Designing a nanobody against a Shewanella SpoIIAA family protein

The target is a SpoIIAA family protein from Shewanella, possibly a single domain of it. The site is a mostly helical surface, with some adjoining loops, that mixes hydrophobic, polar and charged side chains. The binder is a nanobody of 118 residues. All structures and outcomes here are computed, so each change in binding is a prediction and not a measurement.

Target sequence: MVSFNQQGINCTVSGCLDQEAVRSLWNGRSSILDPDTAFLWLSEIEYCDSAGVAFLLELVSTFAAKGASLKLVSPSEQLKKFIILYDLNDFFIEEAK

Starting nanobody sequence: QVQLQESGGGLVQPGGSLRLSCAASGSISRILVIGWYRQVPGKERELVATIFRNDNAIFADSARGRFTISRGNAKNTVYLQMNNLKPEDTAVYYCWSLWRLGRILPTWGQGTQVTVSS

A model of the two together, with the target as the first chain:
């Protein structure tokens, strides 16, 4: 359903980040990403609902609490609809630099 | 430089209601989201509800249909209305926010105890 493909400081999320996926990921959420992850690439997300958005913000919050910065990069077209709906532009960037 | 102060917790019977308040102060124009988490001792904190700048909201499954989240007239206070409370809703409720100062930063309140018991 949803997969995380870690390569160095980049992690790519693909598939469906929805309520079912979030439910299964929640208890292990602190170990989904390597601690040194800097960029979470979102262009391959096919579907994301409000639970998925909340999960992404939870990951950002967790890294920020450690003094790190997890950047949400290249949201898919479907995810962009939620960014507009929830006014989340400040959390996302189009490209990593 | 965002501070959050919760209030409104307490003891209530099953089926009862409580309204929690979260007052934000400091750099409130930098706030991106405000929400509520709760934590039962020995368990990880879990999301309850989040309200965004445009007043749309997200709820956890356990809260959907029973809780509502709203913003006060001054927009620096957020309320969590909890109805039809159950013993499993017993927890410390924390107001939480993400805000921006160069980078995104979290802020947590001190927590307010909610106890649902007959």
């Amino acid at each position: 359903m949803v997969s995380f493909n870690q390569q160095g400081i980049n992690c790519t999320v693909s598939g469906c980040l929805d309520q079912e996926a979030v439910r299964s990921l929640w208890n292990g959420r602190s170990s989904i990403l390597d601690p040194d992850t800097a960029f979470l690439w979102l262009s391959e997300i096919e579907y994301c609902d409000s639970a998925g958005v909340a999960f992404l913000l939870e990951l950002v919050s967790t890294f920020a609490a450690k003094g790190a910065s997890l950047k949400l990069v290249s949201p898919s077209e479907q995810l962009k609809k939620f960014i507009i709906l929830y006014d989340l532009n400040d959390f996302f960037i189009e490209e990593a630099k | 430089q965002v501070q959050l102060q919760e209030s409104g917790g307490g003891l209530v019977q099953p089926g009862g209601s409580l309204r929690l308040s979260c007052a934000a102060s400091g750099s409130i124009s930098r706030i991106l989201v405000i929400g509520w988490y709760r934590q039962v001792p020995g368990k990880e904190r879990e999301l309850v509800a989040t309200i965004f700048r445009n007043d749309n909201a997200i709820f956890a499954d356990s809260a959907r249909g029973r809780f509502t989240i709203s913003r006060g007239n001054a927009k620096n206070t957020v309320y969590l209305q909890m109805n039809n409370l159950k013993p499993e809703d017993t927890a410390v409720y924390y107001c939480w926010s993400l805000w921006r100062l160069g980078r995104i930063l979290p802020t947590w309140g001190q927590g307010t105890q909610v106890t649902v018991s007959s």

Residues are numbered sequentially along each chain, not by an antibody numbering scheme. Every substitution is in the binder. Each variant is made from, and compared with, the parent sequence, meaning the best design up to that point.

Q: Will p.Phe52Leu let the binder engage the target more strongly?

A: No, it is predicted to engage far less strongly. Binder Phe52, in CDR2, rests against a hydrophobic patch formed by target Leu57, Tyr86 and Leu88. With leucine there, the complex cannot be modelled reliably. Leucine is still hydrophobic, but it is smaller and has no flat ring, so it probably covers the patch less completely. The starting design remains the parent sequence.

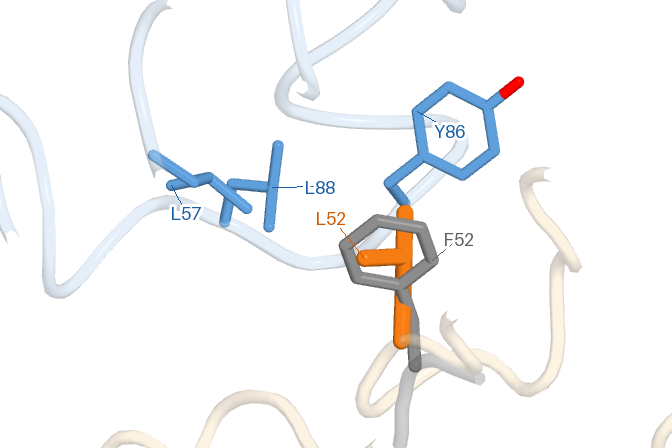
p.Phe52Leu laid onto the parent's pose beside target Leu57, Tyr86 and Leu88, with the old side chain gray, the new one orange and target residues blue. These views use one predicted model apiece and draw its polar contacts as dashes; some don't hold up in repeat predictions, and the text doesn't count them.

Q: If we introduced p.Phe52Gly, should we expect the binder to improve?

A: No, expect a steep decline. Glycine leaves no side chain to meet target Leu57, Tyr86 and Leu88, and no dependable binding arrangement emerges. The likely costs are a gap in the interface and a more flexible CDR2 backbone. The substitution is dropped.

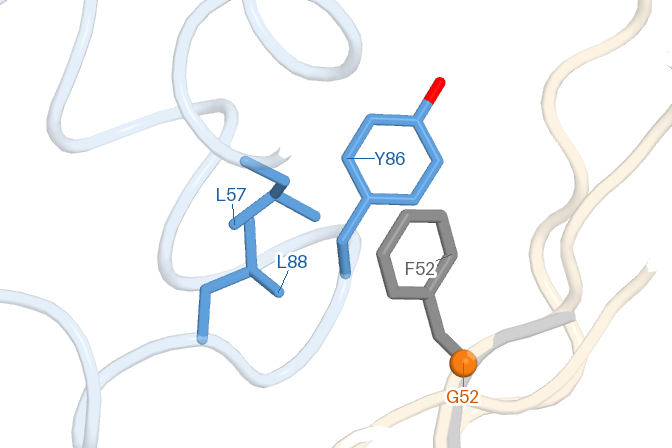
p.Phe52Gly superimposed on the parent's pose, with target Leu57, Tyr86 and Leu88.

Q: Is binding to the target preserved, improved, or reduced following p.Leu98Phe?

A: Greatly reduced, by prediction. Binder Leu98, in CDR3, lies against target Ser61 and Phe91. The phenylalanine variant cannot be placed on the target with any certainty. A ring offers more hydrophobic surface, but that helps only where there is room, and this one may be too bulky for the space. Leu98 stays.

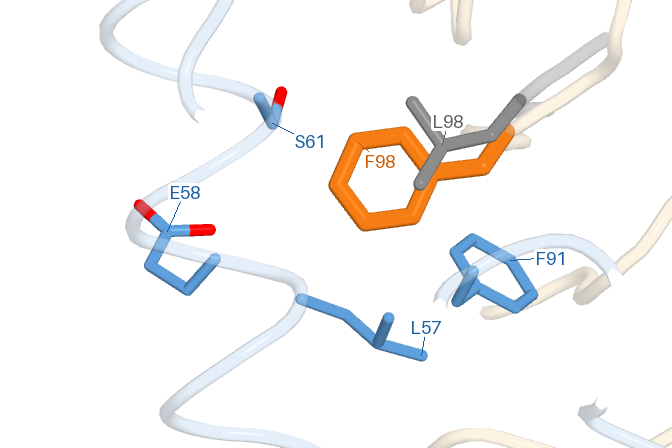
p.Leu98Phe with target Leu57, Glu58, Ser61 and Phe91.

Q: Does p.Val33Leu favour binding or disfavour it?

A: It is predicted to disfavour it heavily. Binder Val33, in CDR1, touches target Phe91, and leucine leaves the position of the nanobody unresolved. The change adds just one carbon, but it also moves the branch point away from the backbone. The longer side chain may crowd a spot that valine fits closely, and it is not kept.

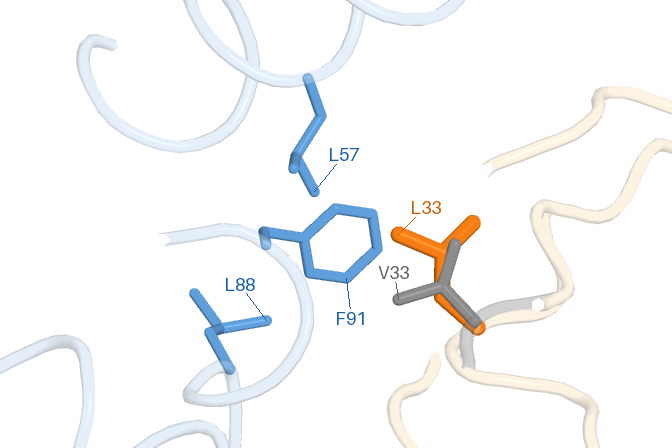
p.Val33Leu overlaid on the parent's pose, with target Leu57, Leu88 and Phe91.

Q: Suppose p.Phe52Val/p.Arg53Gly were present. Would this binder become a poorer binder of the target?

A: Yes, a much poorer one in the prediction. In the parent sequence, binder Phe52 covers its hydrophobic patch while Arg53 forms salt bridges with target Asp87 and Asp90. The variant shrinks the first side chain and removes the second, and it yields no trustworthy complex. Because the other replacements of Phe52 are so damaging alone, this result cannot tell us how much Arg53 matters. Both substitutions are discarded.

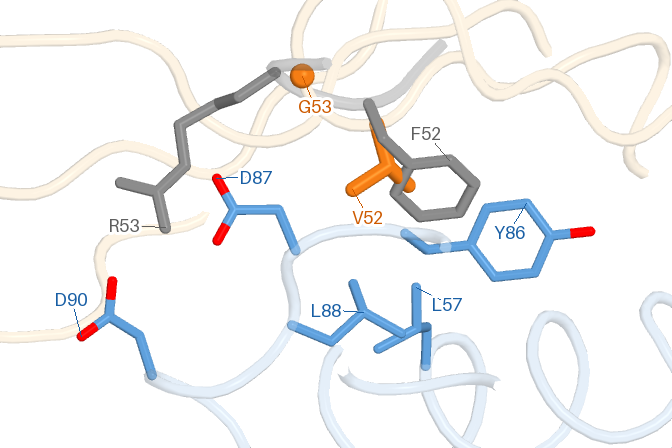
p.Phe52Val/p.Arg53Gly laid onto the parent's pose, with target Leu57, Tyr86, Asp87, Leu88 and Asp90.

Q: Could p.Asn54Leu boost the affinity of the binder for the target?

A: No, it likely reduces binding, according to the model. Binder Asn54, in CDR2, hydrogen-bonds to the backbone of target Leu85 and leans on Tyr86. Leucine contacts target Tyr86 and Asp87, but its side chain cannot form that bond. Binder Asn56 also loses its own bond to the Leu85 backbone, and binder Ile58 loses touch with Tyr86. A new contact between binder Leu47 and target Trp26 does not appear to compensate. This edge of the site seems to suit a polar partner, and Asn54 is retained.

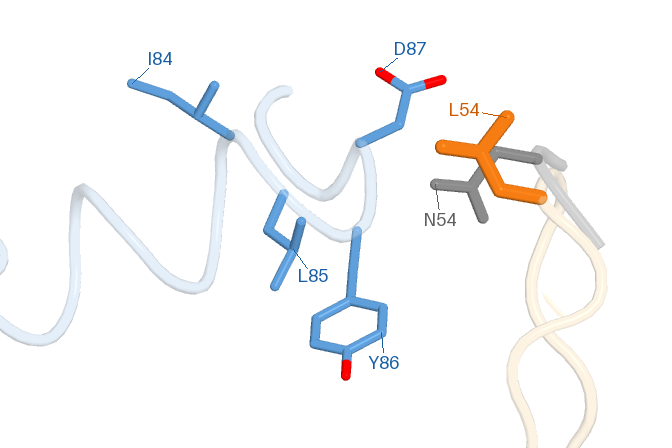
p.Asn54Leu with target Ile84, Leu85, Tyr86 and Asp87.

Q: Will p.Leu32Lys/p.Pro106Leu let the binder engage the target more strongly?

A: No, far less strongly, by prediction. Binder Leu32, in CDR1, sits against target Asp90 and Phe91, while Pro106, in CDR3, meets target Ala64 and Ala65. The variant has no well-defined placement on the target. Lysine could in principle pair with Asp90, but it also brings a charge next to the Phe91 ring, and leucine may be too long for the spot beside the alanines. Either substitution could be responsible, and neither is carried forward.

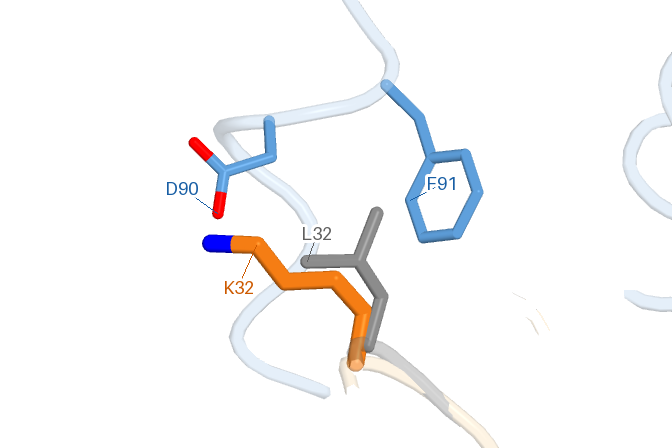
p.Leu32Lys superimposed on the parent's pose, with target Asp90 and Phe91.

Q: If we introduced p.Leu32Ala/p.Trp96Tyr, should we expect the binder to improve?

A: No, expect a large decline. Alanine trims away most of the side chain that binder Leu32 presents to target Asp90 and Phe91. Binder Trp96, in CDR3, both lies against target Ser61 and hydrogen-bonds to it; tyrosine has a smaller ring and holds its donor group in a different place. The modelled complex is too uncertain to show new contacts, and the two effects cannot be separated. The parent sequence is unchanged.

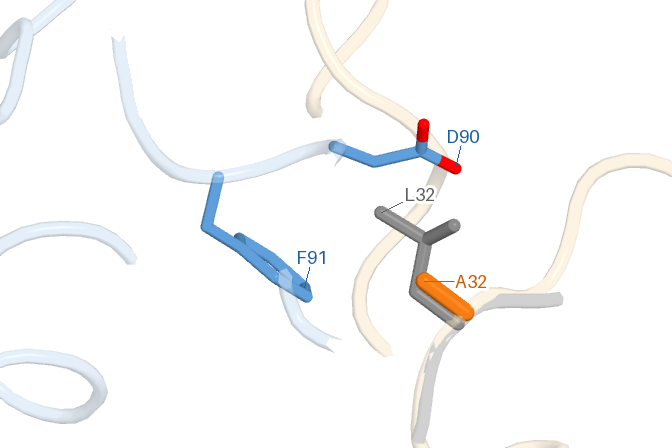
p.Leu32Ala with target Asp90 and Phe91.

Q: Is binding to the target preserved, improved, or reduced following p.Ile28Val/p.Arg100Lys?

A: Greatly improved, by prediction. Binder position 28, in CDR1, makes no steady contact with the target as either isoleucine or valine. In CDR3, Arg100 hydrogen-bonds to the backbone of target Asp90, whereas Lys100 lies against that residue and forms a salt bridge with it. Elsewhere, the backbone hydrogen bond involving binder Arg45 moves from target Arg29 to Trp26, and binder Asn54 loses contact with target Tyr86.

The new charge pair is a plausible source of the gain, since the shorter lysine may bring its charge closer to the aspartate. However, neither substitution is tested alone, and Val28 could act indirectly through the shape of its loop. This variant, with both substitutions, becomes the parent sequence.

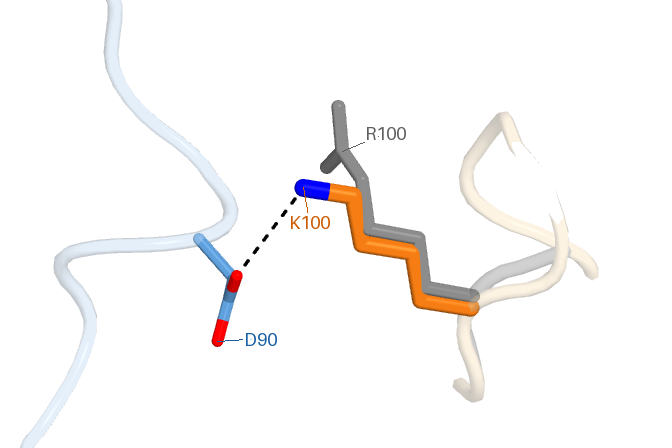
p.Arg100Lys with target Asp90.

Q: Does p.Asn56Tyr favour binding or disfavour it?

A: It disfavours it in the prediction. Binder Asn56, in CDR2, hydrogen-bonds to the backbone of target Leu85 and touches Tyr86. Tyrosine rests against both residues, and binder Asn54 regains contact with Tyr86, but the hydrogen bond from position 56 is gone. As at position 54, added surface contact seems a poor trade for a short amide that reaches the target backbone. Asn56 stays.

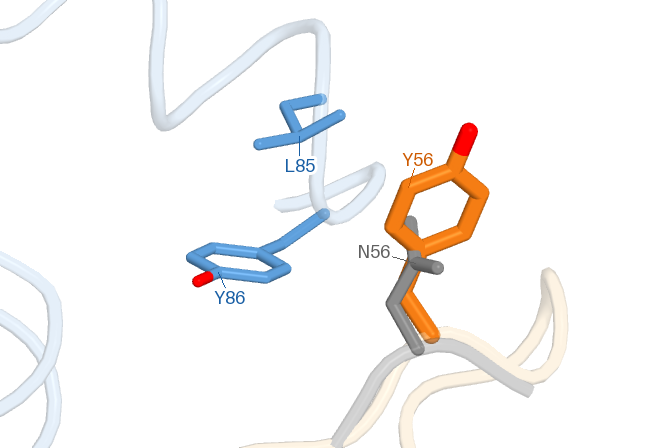
p.Asn56Tyr with target Leu85 and Tyr86.

Q: Suppose p.Leu98Pro were present. Would this binder become a poorer binder of the target?

A: Yes, it is expected to be far poorer. No reliable complex is found once binder Leu98 gives way to proline. Proline lacks the reach of leucine toward target Ser61 and Phe91. It also constrains the backbone and removes its amide hydrogen, which may distort CDR3. The variant is set aside.

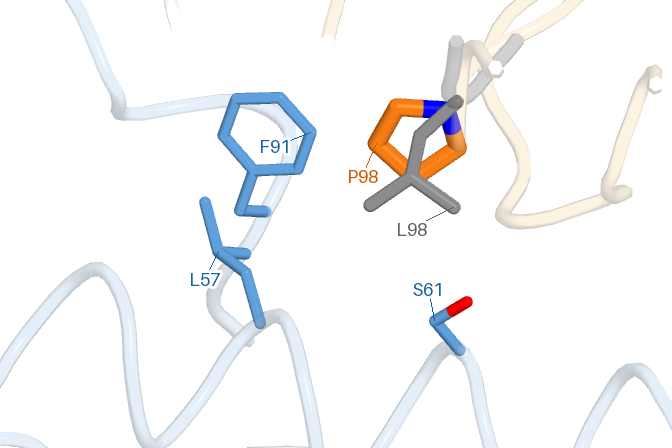
p.Leu98Pro with target Leu57, Ser61 and Phe91.

Q: Could p.Leu98Gly boost the affinity of the binder for the target?

A: No, the prediction is that it sharply reduces binding. Glycine strips away the side chain that meets target Ser61 and Phe91, and the binder's placement again becomes uncertain. Glycine cannot crowd anything, so the probable problem is an unfilled space, perhaps along with a looser loop. Leu98 is kept.

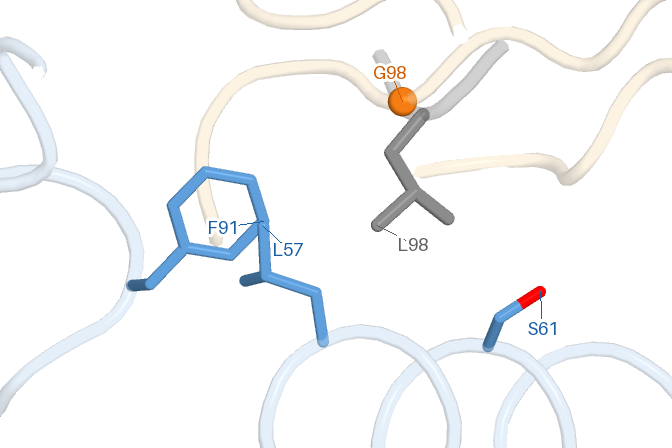
p.Leu98Gly overlaid on the parent's pose, with target Leu57, Ser61 and Phe91.

Q: With Val28 and Lys100 now in place, will p.Leu98Phe let the binder engage the target more strongly?

A: No, far less strongly in the prediction, as before. The contacts of binder Leu98 with target Ser61 and Phe91 again give way to a complex that cannot be modelled dependably. With a larger ring, a rigid proline and a bare glycine all faring badly, this position appears to need the size and shape of leucine. The parent sequence stands.

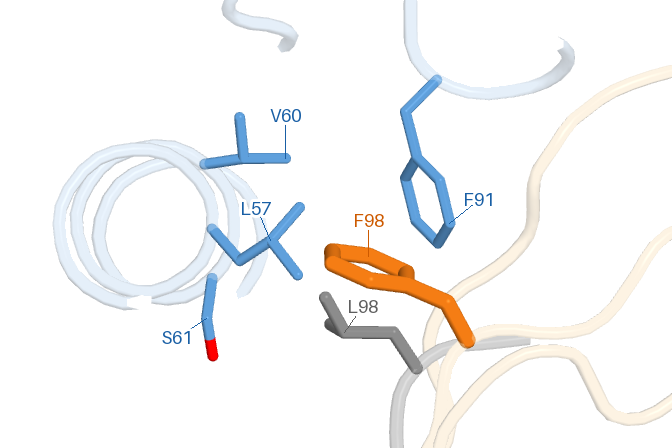
p.Leu98Phe with target Leu57, Val60, Ser61 and Phe91.

Q: If we introduced p.Phe52Leu/p.Asn56Val, should we expect the binder to improve?

A: No, expect a severe decline. Binder Leu52 still touches target Tyr86 and Leu88 but no longer reaches Leu57. Val56 keeps contact with target Tyr86 but cannot hydrogen-bond to the Leu85 backbone as asparagine does. Binder Ile58 also loses target Val53 and Tyr86, and the backbone bond between binder Arg45 and target Trp26 disappears, although binder Leu47 gains contact with Trp26. The losses fit the earlier results at both positions, but each substitution's share is unknown. Neither is adopted.

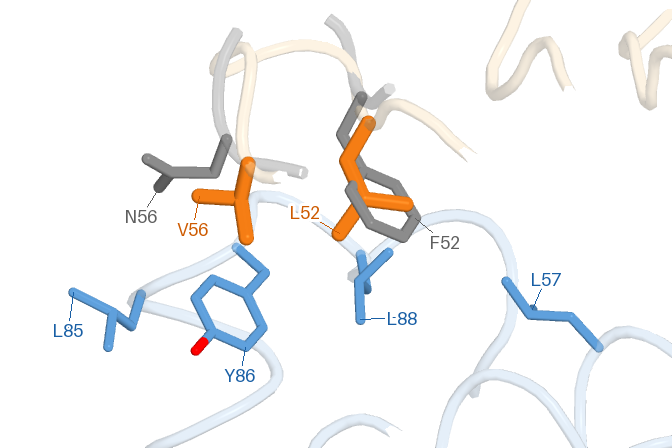
p.Phe52Leu/p.Asn56Val with target Leu57, Leu85, Tyr86 and Leu88.

Q: Is binding to the target preserved, improved, or reduced following p.Pro106Val?

A: Improved, by prediction. Valine lies against target Ala64 and Ala65, just as binder Pro106 does. The visible difference is elsewhere in CDR3, where binder Lys100 adds a hydrogen bond to the backbone of target Asp90. One reading is that valine keeps a compact, nonpolar contact while easing proline's constraint on the backbone, letting the loop settle better. Val106 joins Val28 and Lys100 in the new parent sequence.

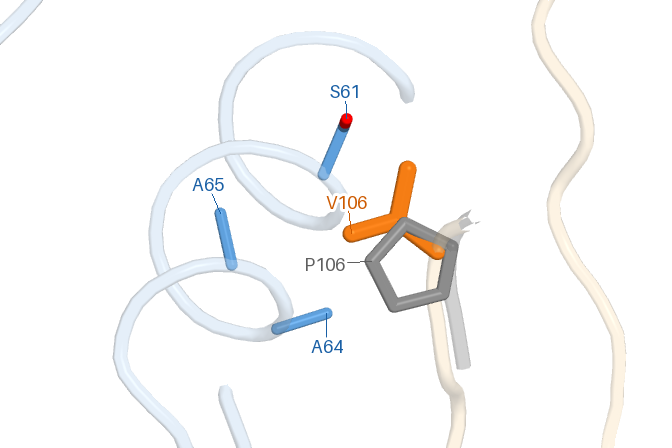
p.Pro106Val with target Ser61, Ala64 and Ala65.

Q: Does p.Val106His favour binding or disfavour it?

A: It strongly disfavours it, according to the model. Histidine still touches target Ala64 and Ala65, but binder Leu98 loses a contact it makes with target Leu57 in the parent sequence. A larger, polar ring is probably a poor partner for alanine methyl groups and may nudge CDR3 out of place, though the contacts only partly explain so large a drop. Val106 remains.

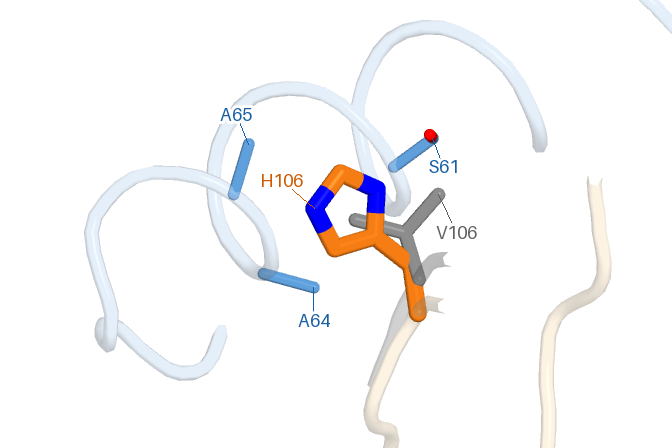
p.Val106His with target Ser61, Ala64 and Ala65.

Q: Suppose p.Asn54Gln/p.Ile104Leu were present. Would this binder become a poorer binder of the target?

A: Yes, a far poorer one is predicted. In the parent sequence, binder Asn54 hydrogen-bonds to the backbone of target Leu85 and touches Asp87, while Ile104, in CDR3, rests against target Val60 and Phe91. Both substitutions look conservative, yet the variant has no convincing bound arrangement. Glutamine may overshoot the backbone, or leucine's different branching may spoil the hydrophobic fit; the pair does not reveal which. Both are dropped.

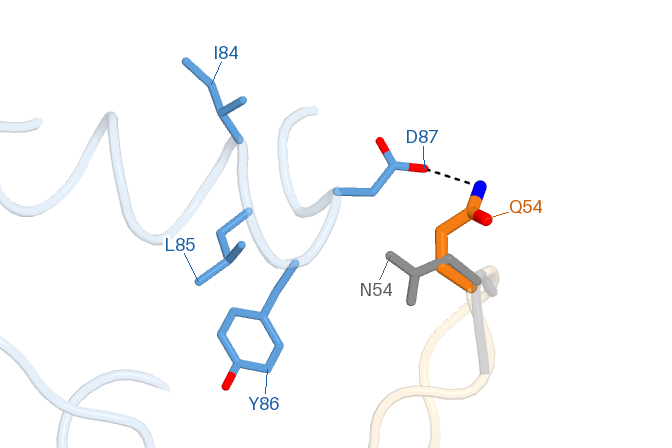
p.Asn54Gln with target Ile84, Leu85, Tyr86 and Asp87.

Q: Could p.Leu105Tyr boost the affinity of the binder for the target?

A: No, binding likely stays level in the prediction. Binder Leu105, in CDR3, only grazes target Ala64, and tyrosine does the same. This side chain seems to sit at the margin of the interface, where extra bulk neither helps nor harms. The parent sequence is retained.

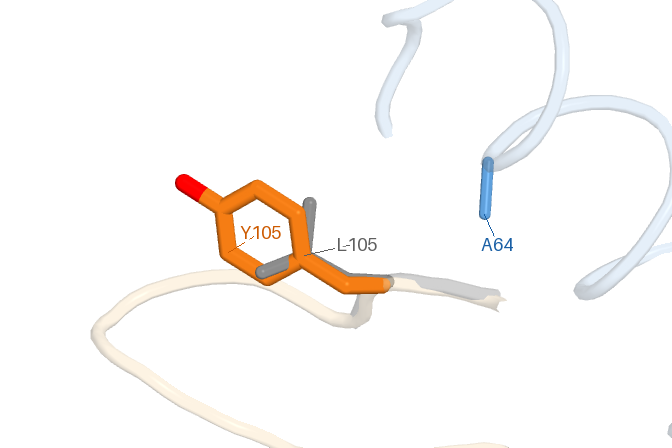
p.Leu105Tyr with target Ala64.

The best design overall carries p.Ile28Val/p.Arg100Lys/p.Pro106Val. It is predicted to bind far better than the starting nanobody, and its interface is modelled with confidence.

Final nanobody sequence: QVQLQESGGGLVQPGGSLRLSCAASGSVSRILVIGWYRQVPGKERELVATIFRNDNAIFADSARGRFTISRGNAKNTVYLQMNNLKPEDTAVYYCWSLWKLGRILVTWGQGTQVTVSS

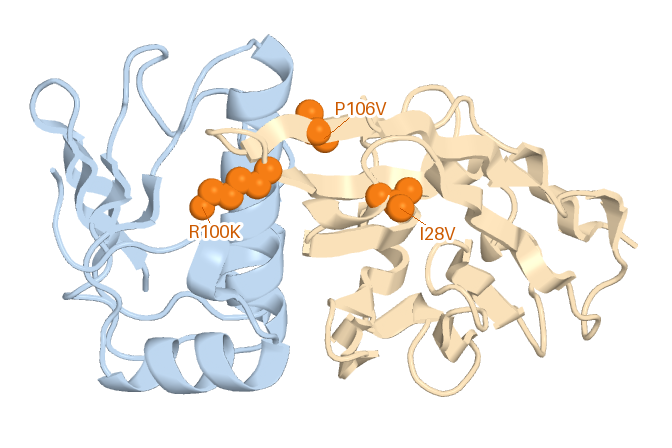
The whole final complex, with the target pale blue, the binder pale orange and the side chains that differ from the start as orange spheres.

What the predictions favour against this target is a closely fitted hydrophobic centre with polar contacts around it. Binder Phe52 supplies an aromatic ring for target Leu57, Tyr86 and Leu88. Target Phe91 is met by aliphatic side chains, with the clearest evidence for binder Leu98 and Val33; Leu32 and Ile104 also touch it but are changed only in pairs. Against target Ala64 and Ala65, a compact, nonpolar valine does best of the residues tried at binder position 106.

Around that centre, the predictions favour short amides at binder positions 54 and 56 for the backbone of target Leu85. The best design also sets positive charges, Arg53 and Lys100, against the acidic edge formed by target Asp87 and Asp90, although neither is tested alone and Lys100 arrives together with Val28. Binder Trp96 bonds to target Ser61, and Ile58 lies along the target helix bearing Ser50, Val53 and Ala54. Framework residues add untested polar links: binder Tyr37 to target Glu58, Glu44 to Arg29, Arg45 to Trp26, and Asp61 to Gln19 and Arg23.

The predictions argue against shrinking binder Phe52, enlarging Val33, making Leu98 larger or smaller, trading the CDR2 asparagines for bulkier or nonpolar side chains, and putting a polar ring at position 106. Position 105 accepts tyrosine but gains nothing from it.